Designing a minibinder against an N-acetyltransferase domain-containing protein

An arginine set in a strand, just ahead of a tyrosine and an alanine, is the landmark of this binding site. The target is an N-acetyltransferase domain-containing protein, and the binder is a 64-residue design that meets it with two helices. All structures and binding outcomes here are computer predictions, with nothing measured at the bench.

Target sequence: MTALPHNASNSTPTMSDVQTDHWIDPLKDGTHVLIRPLEAKDREREFAFIKNLSSESRHFRFLCSITEPGNALMNQLMAVNSPQQMAYVALFMDGGHLIEIGVARYASAEGDTQCESAVVVADQWQNKGLGKRLMQHLIDAARLNGFESMMSMDSAVNTHMRGLALELGFDSHRDPLDATQVVYRLALN

Starting binder: MRKITKENRNAIGLLRLELMANISYLYELIREAAKSGDEEEQRRLRRELSGVRRYFLGRIAALQ

Predicted starting complex, target first:
């Protein structure tokens, strides 16, 4: 176990202890990516990540109004790194520049023992195990912050989310008030 | 399952980020209401949270 360095009780520091909040993770195709907490300096990367999702959606929907993310959305997404709001970003070095290719985040109210999570991976980076890597780091952070469970909801037809949830050990139940939705829950101990 | 287009996968990703931003904001408001002891506002905000989930997940389902 590597707790956050400031709160760890480890007896012998190692290079992994020094880098407990930063990881170089291999994907299934052998590509390596950097995963770490989202930081204020990532605002432009997060903006570009969201904008690329928007611009690609425009292609087939002439009736859709597609705009870049506004300041209110960006401010909310960047308000992270507290026990109640955490996010991890995946970064890939492309031509000397780090670009954001995925993000996993959770939120809760103060006093809640369950946090609510989501993960988003850029289309060209899907099916390489990145979502699992991001979620594993997020789950570890939620455990260290004392949550007893993590929850996510998704549409019952989302087979990608269902597969990921199974790999991560989430239980699932249809929402009793709306059978088109599934509640995924993971016990964190 | 029917094949989901690349454009729809990207739109779904954007909707998920928007959902999480709204959820995060509502959790922030719930924390504020709890500090002031306003139990009725906390209940109202938790109902709003449920409605926000249903709205965004419904939009996501329509793209699948």
């Amino acid at each position: 176990m590597t707790a956050l360095p400031h709160n760890a009780s480890n007896s012998t520091p190692t290079m992994s202890d020094v880098q407990t909040d930063h990881w170089i993770d291999p994907l299934k195709d052998g590509t390596h990516v950097l995963i770490r907490p989202l930081e204020a300096k990532d605002r432009e990367r997060e903006f570009a990540f969201i904008k690329n999702l928007s611009s690609e959606s425009r292609h087939f929907r002439f009736l859709c109004s597609i705009t870049e993310p506004g300041n209110a959305l960006m401010n909310q997404l960047m308000a992270v790194n507290s026990p109640q709001q955490m996010a991890y970003v995946a970064l890939f070095m492309d031509g000397g520049h780090l670009i954001e290719i995925g993000v996993a985040r959770y939120a809760s109210a103060e006093g809640d023992t369950q946090c609510e999570s989501a993960v988003v991976v850029a289309d060209q980076w899907q099916n390489k195990g990145l979502g699992k890597r991001l979620m594993q780091h997020l789950i570890d952070a939620a455990r260290l912050n004392g949550f007893e469970s993590m929850m996510s909801m998704d549409s019952a037809v989302n087979t990608h989310m269902r597969g990921l949830a199974l790999e991560l050990g989430f239980d699932s139940h249809r929402d009793p008030l709306d059978a088109t939705q599934v509640v995924y829950r993971l016990a964190l101990n | 399952m029917r094949k989901i287009t690349k454009e729809n996968r990207n739109a779904i990703g954007l909707l998920r980020l928007e959902l999480m931003a709204n959820i995060s904001y509502l959790y922030e408001l719930i924390r504020e209401a709890a500090k002031s002891g306003d139990e009725e506002e906390q209940r109202r905000l938790r109902r709003e949270l449920s409605g926000v989930r249903r709205y965004f997940l419904g939009r996501i389902a329509a793209l699948q």

That arginine is target Arg105, and it lies against Met20 in the binder's first helix, which supplies most of the starting interface. Each candidate carries one or two mutations in the parent sequence, meaning the best binder so far, and replaces it only if predicted to do better.

1. Would Glu18Met with Met20Ala make the binder better? Probably, yes: predicted binding improves, and both mutations enter the parent sequence. Binder Met20 rests against target Arg105, Tyr106, Ser117 and Ala118, whereas Ala20 keeps only Arg105. Position 18 just grazes target Leu73 before and after. These contacts do not explain the gain, and neither mutation can take the credit alone.

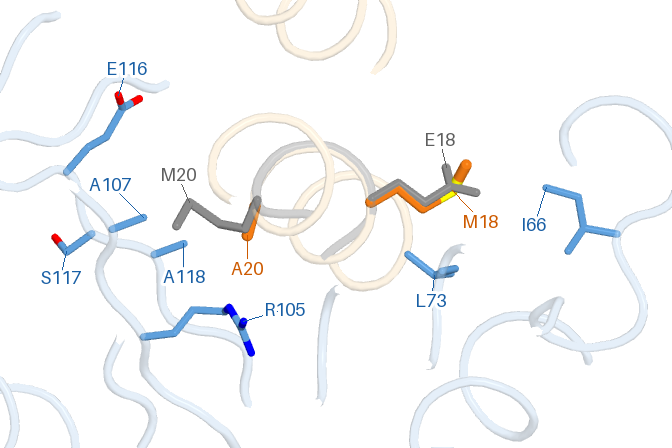
Met20Ala and Glu18Met, with old side chains in gray, new ones in orange, and target residues including Leu73, Arg105 and Ser117 in blue. Throughout, dashed lines are the polar contacts of just the one model drawn; the text goes by what most predictions agree on, which may be fewer bonds.

2. Does Leu57Tyr improve recognition of the target? No, predicted recognition is far worse. Leu57, in the binder's second helix, sits against target Met153, Asp154 and Gln181. Tyrosine keeps these neighbors and adds a hydrogen bond to the Met153 backbone, so the contacts offer no clear cause. Perhaps the larger, rigid ring fits poorly here.

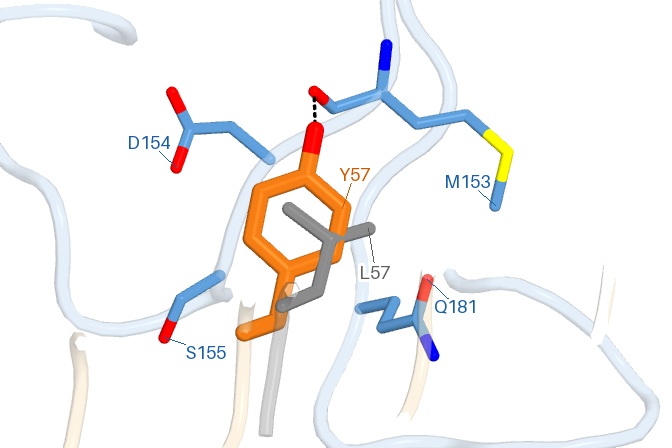
Leu57Tyr beside target Met153, Asp154 and Gln181.

3. Is the Asn10Asp candidate a stronger or weaker binder than the parent sequence? Neither; it is predicted to be about on par. Binder Asn10 touches target Leu53 and hydrogen-bonds to target Glu56. Aspartate keeps the Leu53 contact but loses the bond and brings a negative charge near target Glu56 and Asp123. Binder Tyr27 also loses its packing against target Glu116. These apparent drawbacks have little net effect, and Asn10 stays.

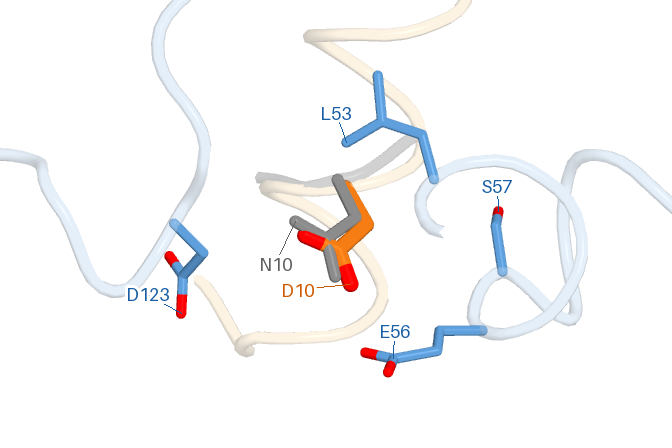
Asn10Asp among target Leu53, Glu56 and Asp123.

4. Compared with the parent sequence, does Arg59Lys improve binding? No, modelled binding is much the same. Binder Arg59 has no lasting contact with the target, and lysine only brushes target Leu63. Exchanging positive side chains at the fringe of the interface plausibly changes little.

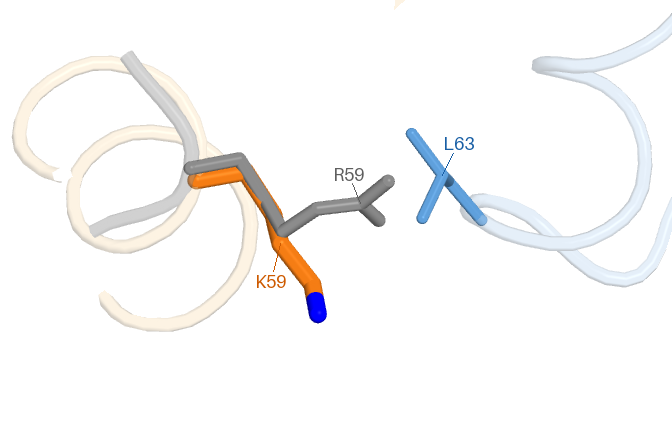
Arg59Lys near target Leu63.

5. If Glu28Ser and Arg53Lys were the only differences from the parent sequence, would binding remain the same? No, it is predicted to decrease. Binder Glu28 lightly touches target Gln76 and Gln85, while serine reaches only Gln85. Lysine at 53 preserves both the salt bridge to target Glu116 and the contact with target Met153. Arginine's broader charged group may suit that spot better, but either mutation could be responsible.

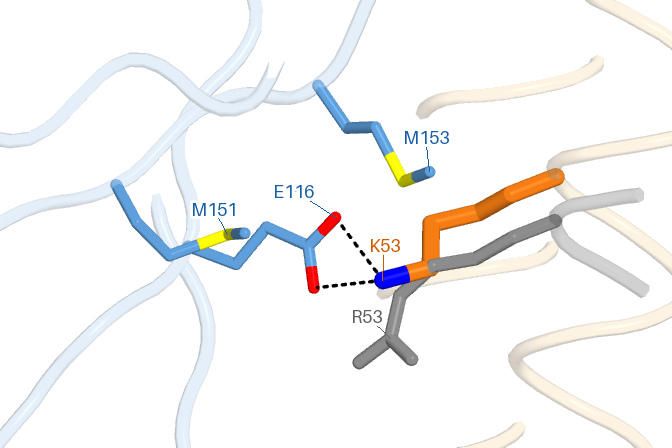
Arg53Lys with target Glu116, Met151 and Met153.

6. Would Asn10Pro with Ser24His make the binder better? Probably not; the prediction looks worse. Binder Ser24 makes only glancing contacts, whereas histidine lies against target Arg105 and Ala107 and hydrogen-bonds to target Gln85. Proline gives up the hydrogen bond to target Glu56, and neighboring binder Arg9 loses its salt bridge to target Asp123. Lacking a backbone amide hydrogen, proline may disturb the helix, though the two effects cannot be separated.

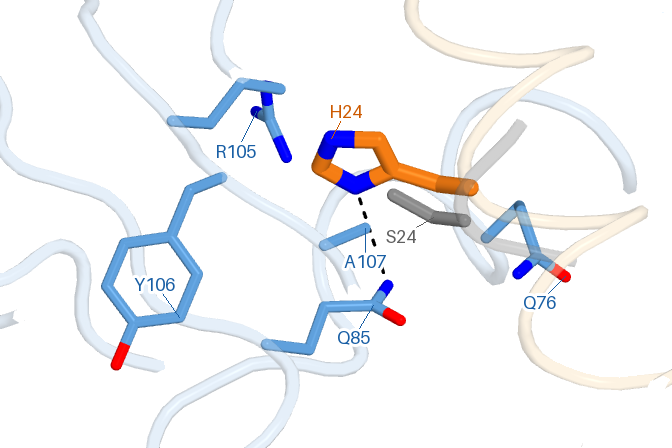
Ser24His beside target Gln76, Gln85, Arg105 and Ala107.

7. Do Met1Thr and Arg53Glu improve recognition of the target? No, predicted recognition falls sharply, and the candidate cannot be placed reliably on the target. In the parent sequence, Met1 touches target Thr159 and Arg53 pairs with target Glu116. Turning that attraction into repulsion is a likely cause, although Met1Thr may contribute.

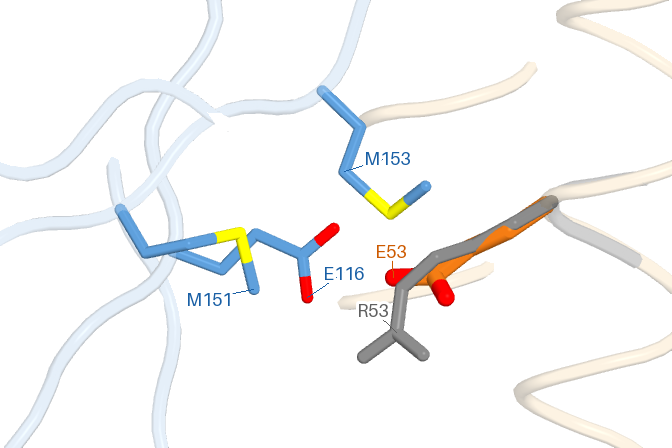
Arg53Glu laid onto the earlier design's pose, near target Glu116, Met151 and Met153.

8. Is the Ala20Phe candidate a stronger or weaker binder than the parent sequence? Stronger, by prediction, and Phe20 is carried forward. Alanine reaches only target Arg105, while the ring also meets target Tyr106, Ala107, Ser117 and Ala118. Binder Ser24 and Glu28 gain hydrogen bonds to target Gln76 as well. A flat aromatic face seems to suit these strands. Shape probably matters beyond bulk, since the earlier removal of methionine came with an improvement.

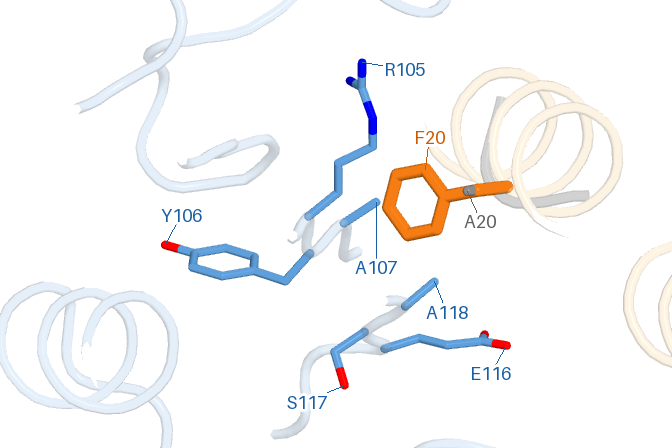
Ala20Phe against target Arg105, Tyr106, Ala107, Ser117 and Ala118.

9. Set beside the parent sequence, does the candidate with Leu14Val and Arg46Glu bind better? No, computed binding is on a par, and neither mutation is kept. Binder Leu14 contacts target Ser54 and Phe60; valine contacts Leu53 and Ser54. Glutamate at 46 loses the salt bridge to target Asp112 and approaches the like charge of target Glu110. Binder Phe20, Tyr27 and Ile30 also shed some packing. The contacts leave it unclear why so little changes overall.

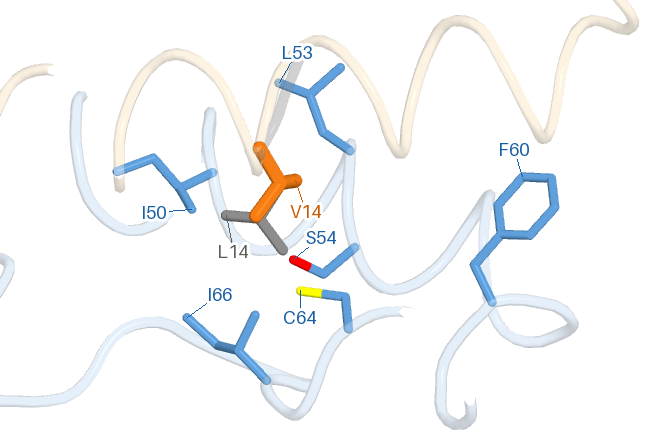
Leu14Val among target Leu53, Ser54 and Phe60.

10. If Arg9Glu were the only difference from the parent sequence, would binding remain the same? No, it is expected to decrease. Binder Arg9 forms a salt bridge with target Asp123. Glutamate still lies against that aspartate but now matches its charge, so the loss probably reflects a favorable pairing replaced by repulsion.

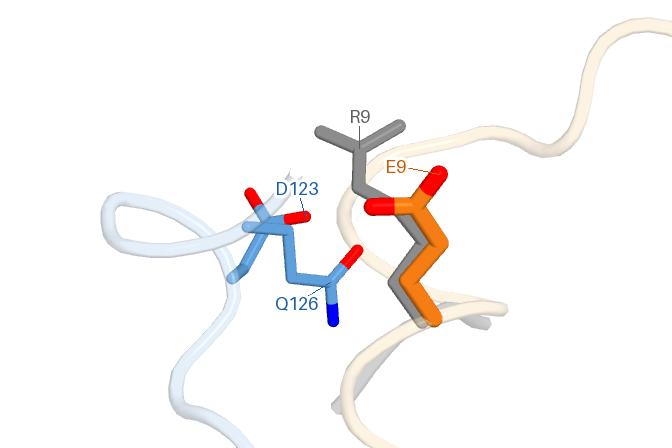
Arg9Glu beside target Asp123 and Gln126.

11. Would Tyr25Glu with Arg31Gly make the binder better? Probably, yes: modelled binding improves, and both join the parent sequence. Position 25 touches target Gln76 either way. Binder Arg31 lies along target Gln84, Ala109 and Glu110 and hydrogen-bonds to Gln85 and the Ser108 backbone; glycine gives up nearly all of this. In exchange, binder Glu28 and the Ser24 backbone bond to target Gln85, and binder Lys35 pairs with target Glu110. Removing arginine may free these partners, but neither mutation is tested alone, and binder Glu7 loses a salt bridge to target Arg58.

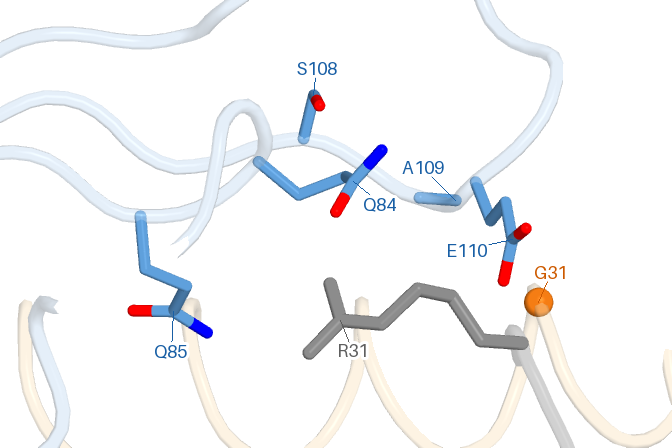
Arg31Gly near target Gln84, Gln85, Ser108, Ala109 and Glu110.

12. Do Arg16His and Glu28Leu improve recognition of the target? No, predicted recognition is essentially unaffected. Histidine loses the salt bridge to target Asp154 and only skims target Val120, while leucine cannot keep the hydrogen bonds to target Gln76 and Gln85. Binder Phe20 gains contact with target Glu116, and binder Leu17 loses target Ile50. The polar links may add little, perhaps because forming them means shedding bound water.

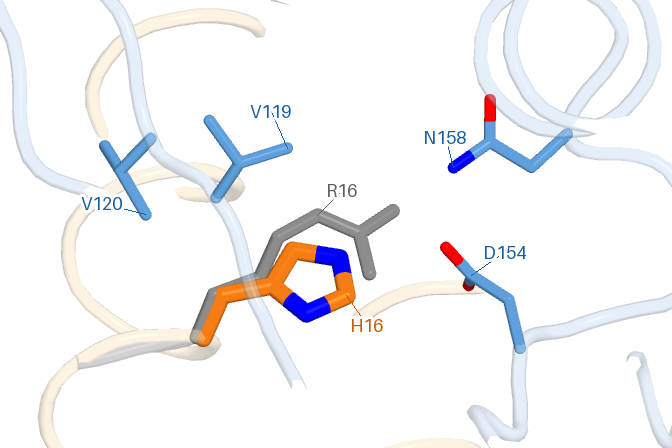
Arg16His with target Val120, Asp154 and Asn158.

13. Is the Arg46Tyr candidate stronger or weaker than the parent sequence? It is predicted to bind more weakly. The salt bridge from binder Arg46 to target Asp112 gives way to a faint touch. Yet glutamate also broke that bridge, alongside Leu14Val in an earlier parent, without a clear penalty. The lost bridge is therefore an incomplete explanation, and tyrosine's bulk may matter.

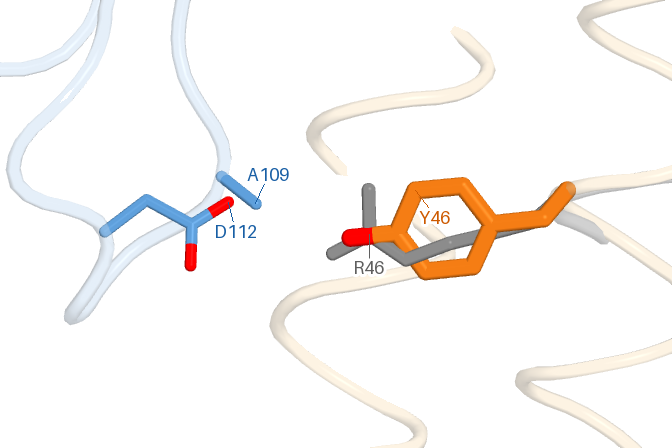
Arg46Tyr near target Ala109 and Asp112.

14. Compared with the parent sequence, does Arg9Lys improve binding? No, computed binding declines. Lysine retains the salt bridge to target Asp123, although binder Lys6 loses contact with that residue. Since glutamate also fares worse, position 9 appears to favor arginine's reach and hydrogen-bonding geometry as well as its charge.

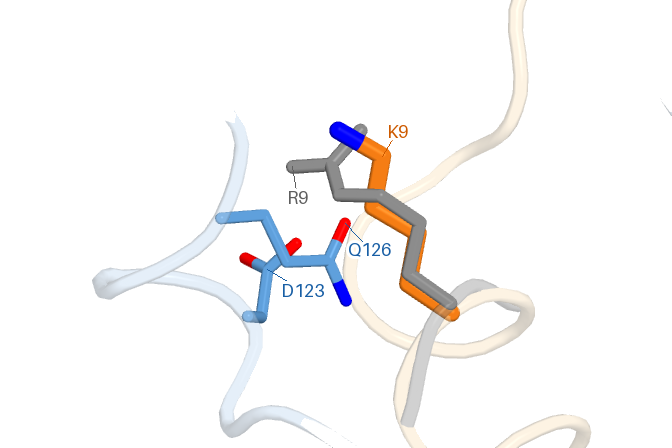
Arg9Lys beside target Asp123 and Gln126.

15. If Leu17Gln and Tyr27His were the only differences, would binding remain the same? No, it is predicted to drop steeply. Binder Leu17 nestles against target Phe49, Ile50 and Val120, but glutamine keeps only Ile50. Histidine at 27 retains the hydrogen bond to target Glu116 while losing packing against it and Ala109. Binder Lys6 also leaves target Asp123. A polar amide in a hydrophobic patch is a plausible cause, though the smaller ring may share the blame.

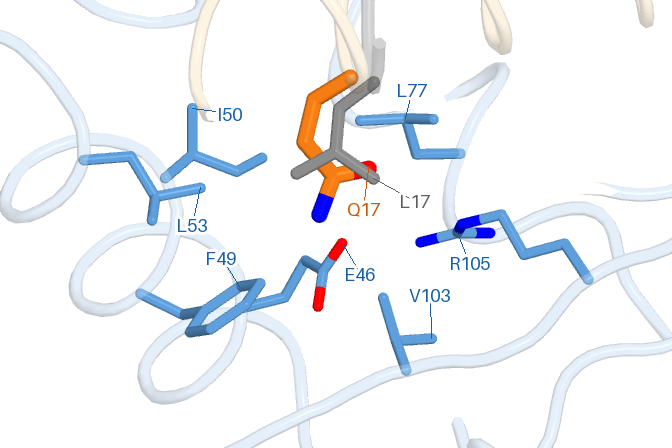
Leu17Gln among target Phe49, Ile50, Leu53 and Val103.

16. Would Leu15Trp make the binder better? Probably not; predicted binding is worse. Neither side chain holds a contact with the target, so direct interactions do not explain this. Binder Lys6 loses contact with target Asp123, and binder Glu25 with target Gln76, suggesting that the large ring may shift how the helix sits.

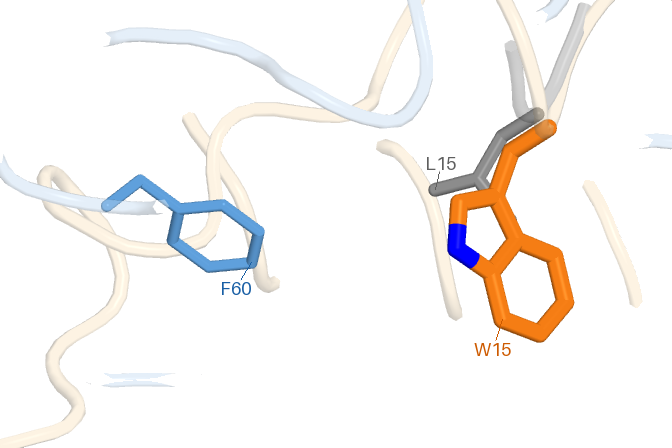
Leu15Trp shown with target Phe60.

17. Do Arg9Lys and Ser24Asp improve recognition of the target? No, predicted recognition is much worse, with no dependable bound arrangement. In the parent sequence, Arg9 pairs with target Asp123, while Ser24 bonds to target Gln76 and, through its backbone, Gln85. Arg9Lys alone costs less, which points to added harm from Ser24Asp. This spot may have little tolerance for a larger, charged side chain.

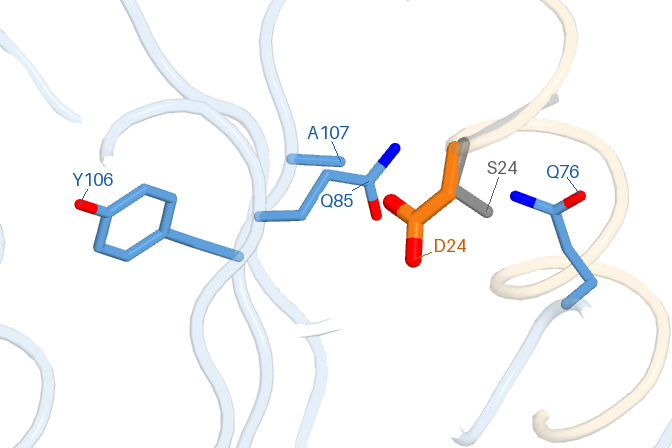
Ser24Asp laid onto the earlier design's pose, near target Gln76, Gln85, Tyr106 and Ala107.

18. Is the candidate with Asn10Asp and Arg16His stronger or weaker than the parent sequence? Neither; modelled binding is about level. Aspartate keeps target Leu53, loses Glu56 and sits near the like charge of Asp123. Histidine again gives up the salt bridge to target Asp154. As in earlier candidates, both mutations seem tolerated, but neither is adopted.

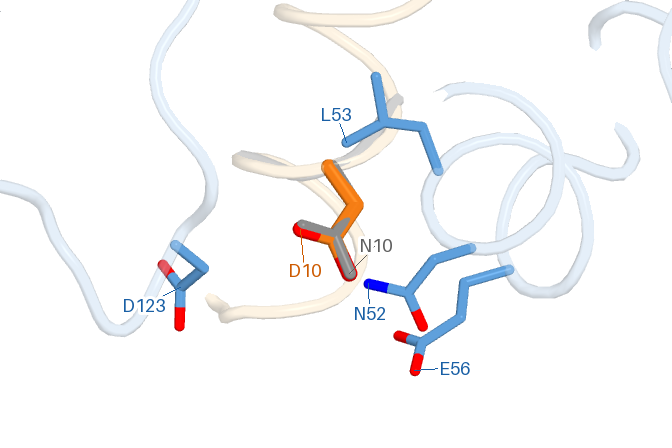
Asn10Asp with target Asn52, Leu53, Glu56 and Asp123.

The best design overall is candidate 11, which is predicted to bind far better than the starting binder and has a confidently modelled interface. It differs from the start by Glu18Met, Met20Phe, Tyr25Glu and Arg31Gly.

Final binder: MRKITKENRNAIGLLRLMLFANISELYELIGEAAKSGDEEEQRRLRRELSGVRRYFLGRIAALQ

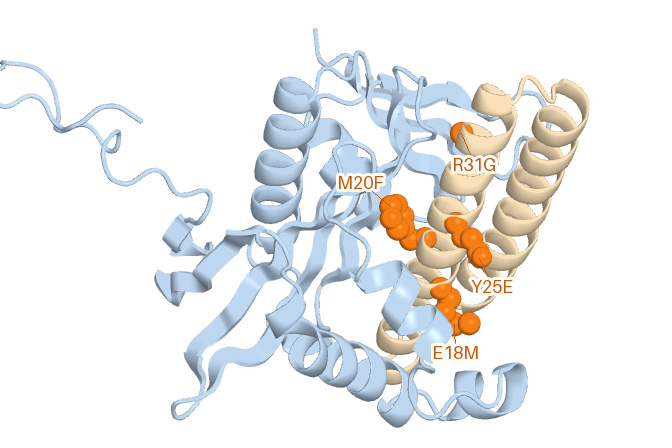
The whole final complex, with the target in pale blue, the binder in pale orange and side chains that differ from the start as orange spheres.

The predictions favor a binder with a nonpolar center on its first helix. The clearest evidence supports phenylalanine at 20, against the target strands around Arg105. Paired mutations suggest keeping hydrophobic Leu17 against target Phe49, Ile50 and Val120, a small Ser24 beside target Gln76 and Gln85, and aromatic Tyr27 near target Glu116. Binder Glu25 and Gly31 are favored as a pair.

Around that center, the predictions favor arginine at binder position 9 for target Asp123, probably arginine at 53 for target Glu116, and leucine at 57 against target Met153. Binder positions 10, 14, 16, 28 and 59 accept some substitutions. The predictions argue against aromatic bulk at 15, 46 and 57 and against lysine or glutamate at 9. On the less direct evidence of paired mutations, they also disfavor proline at 10, a polar residue at 17, larger residues at 24, and lysine or glutamate at 53.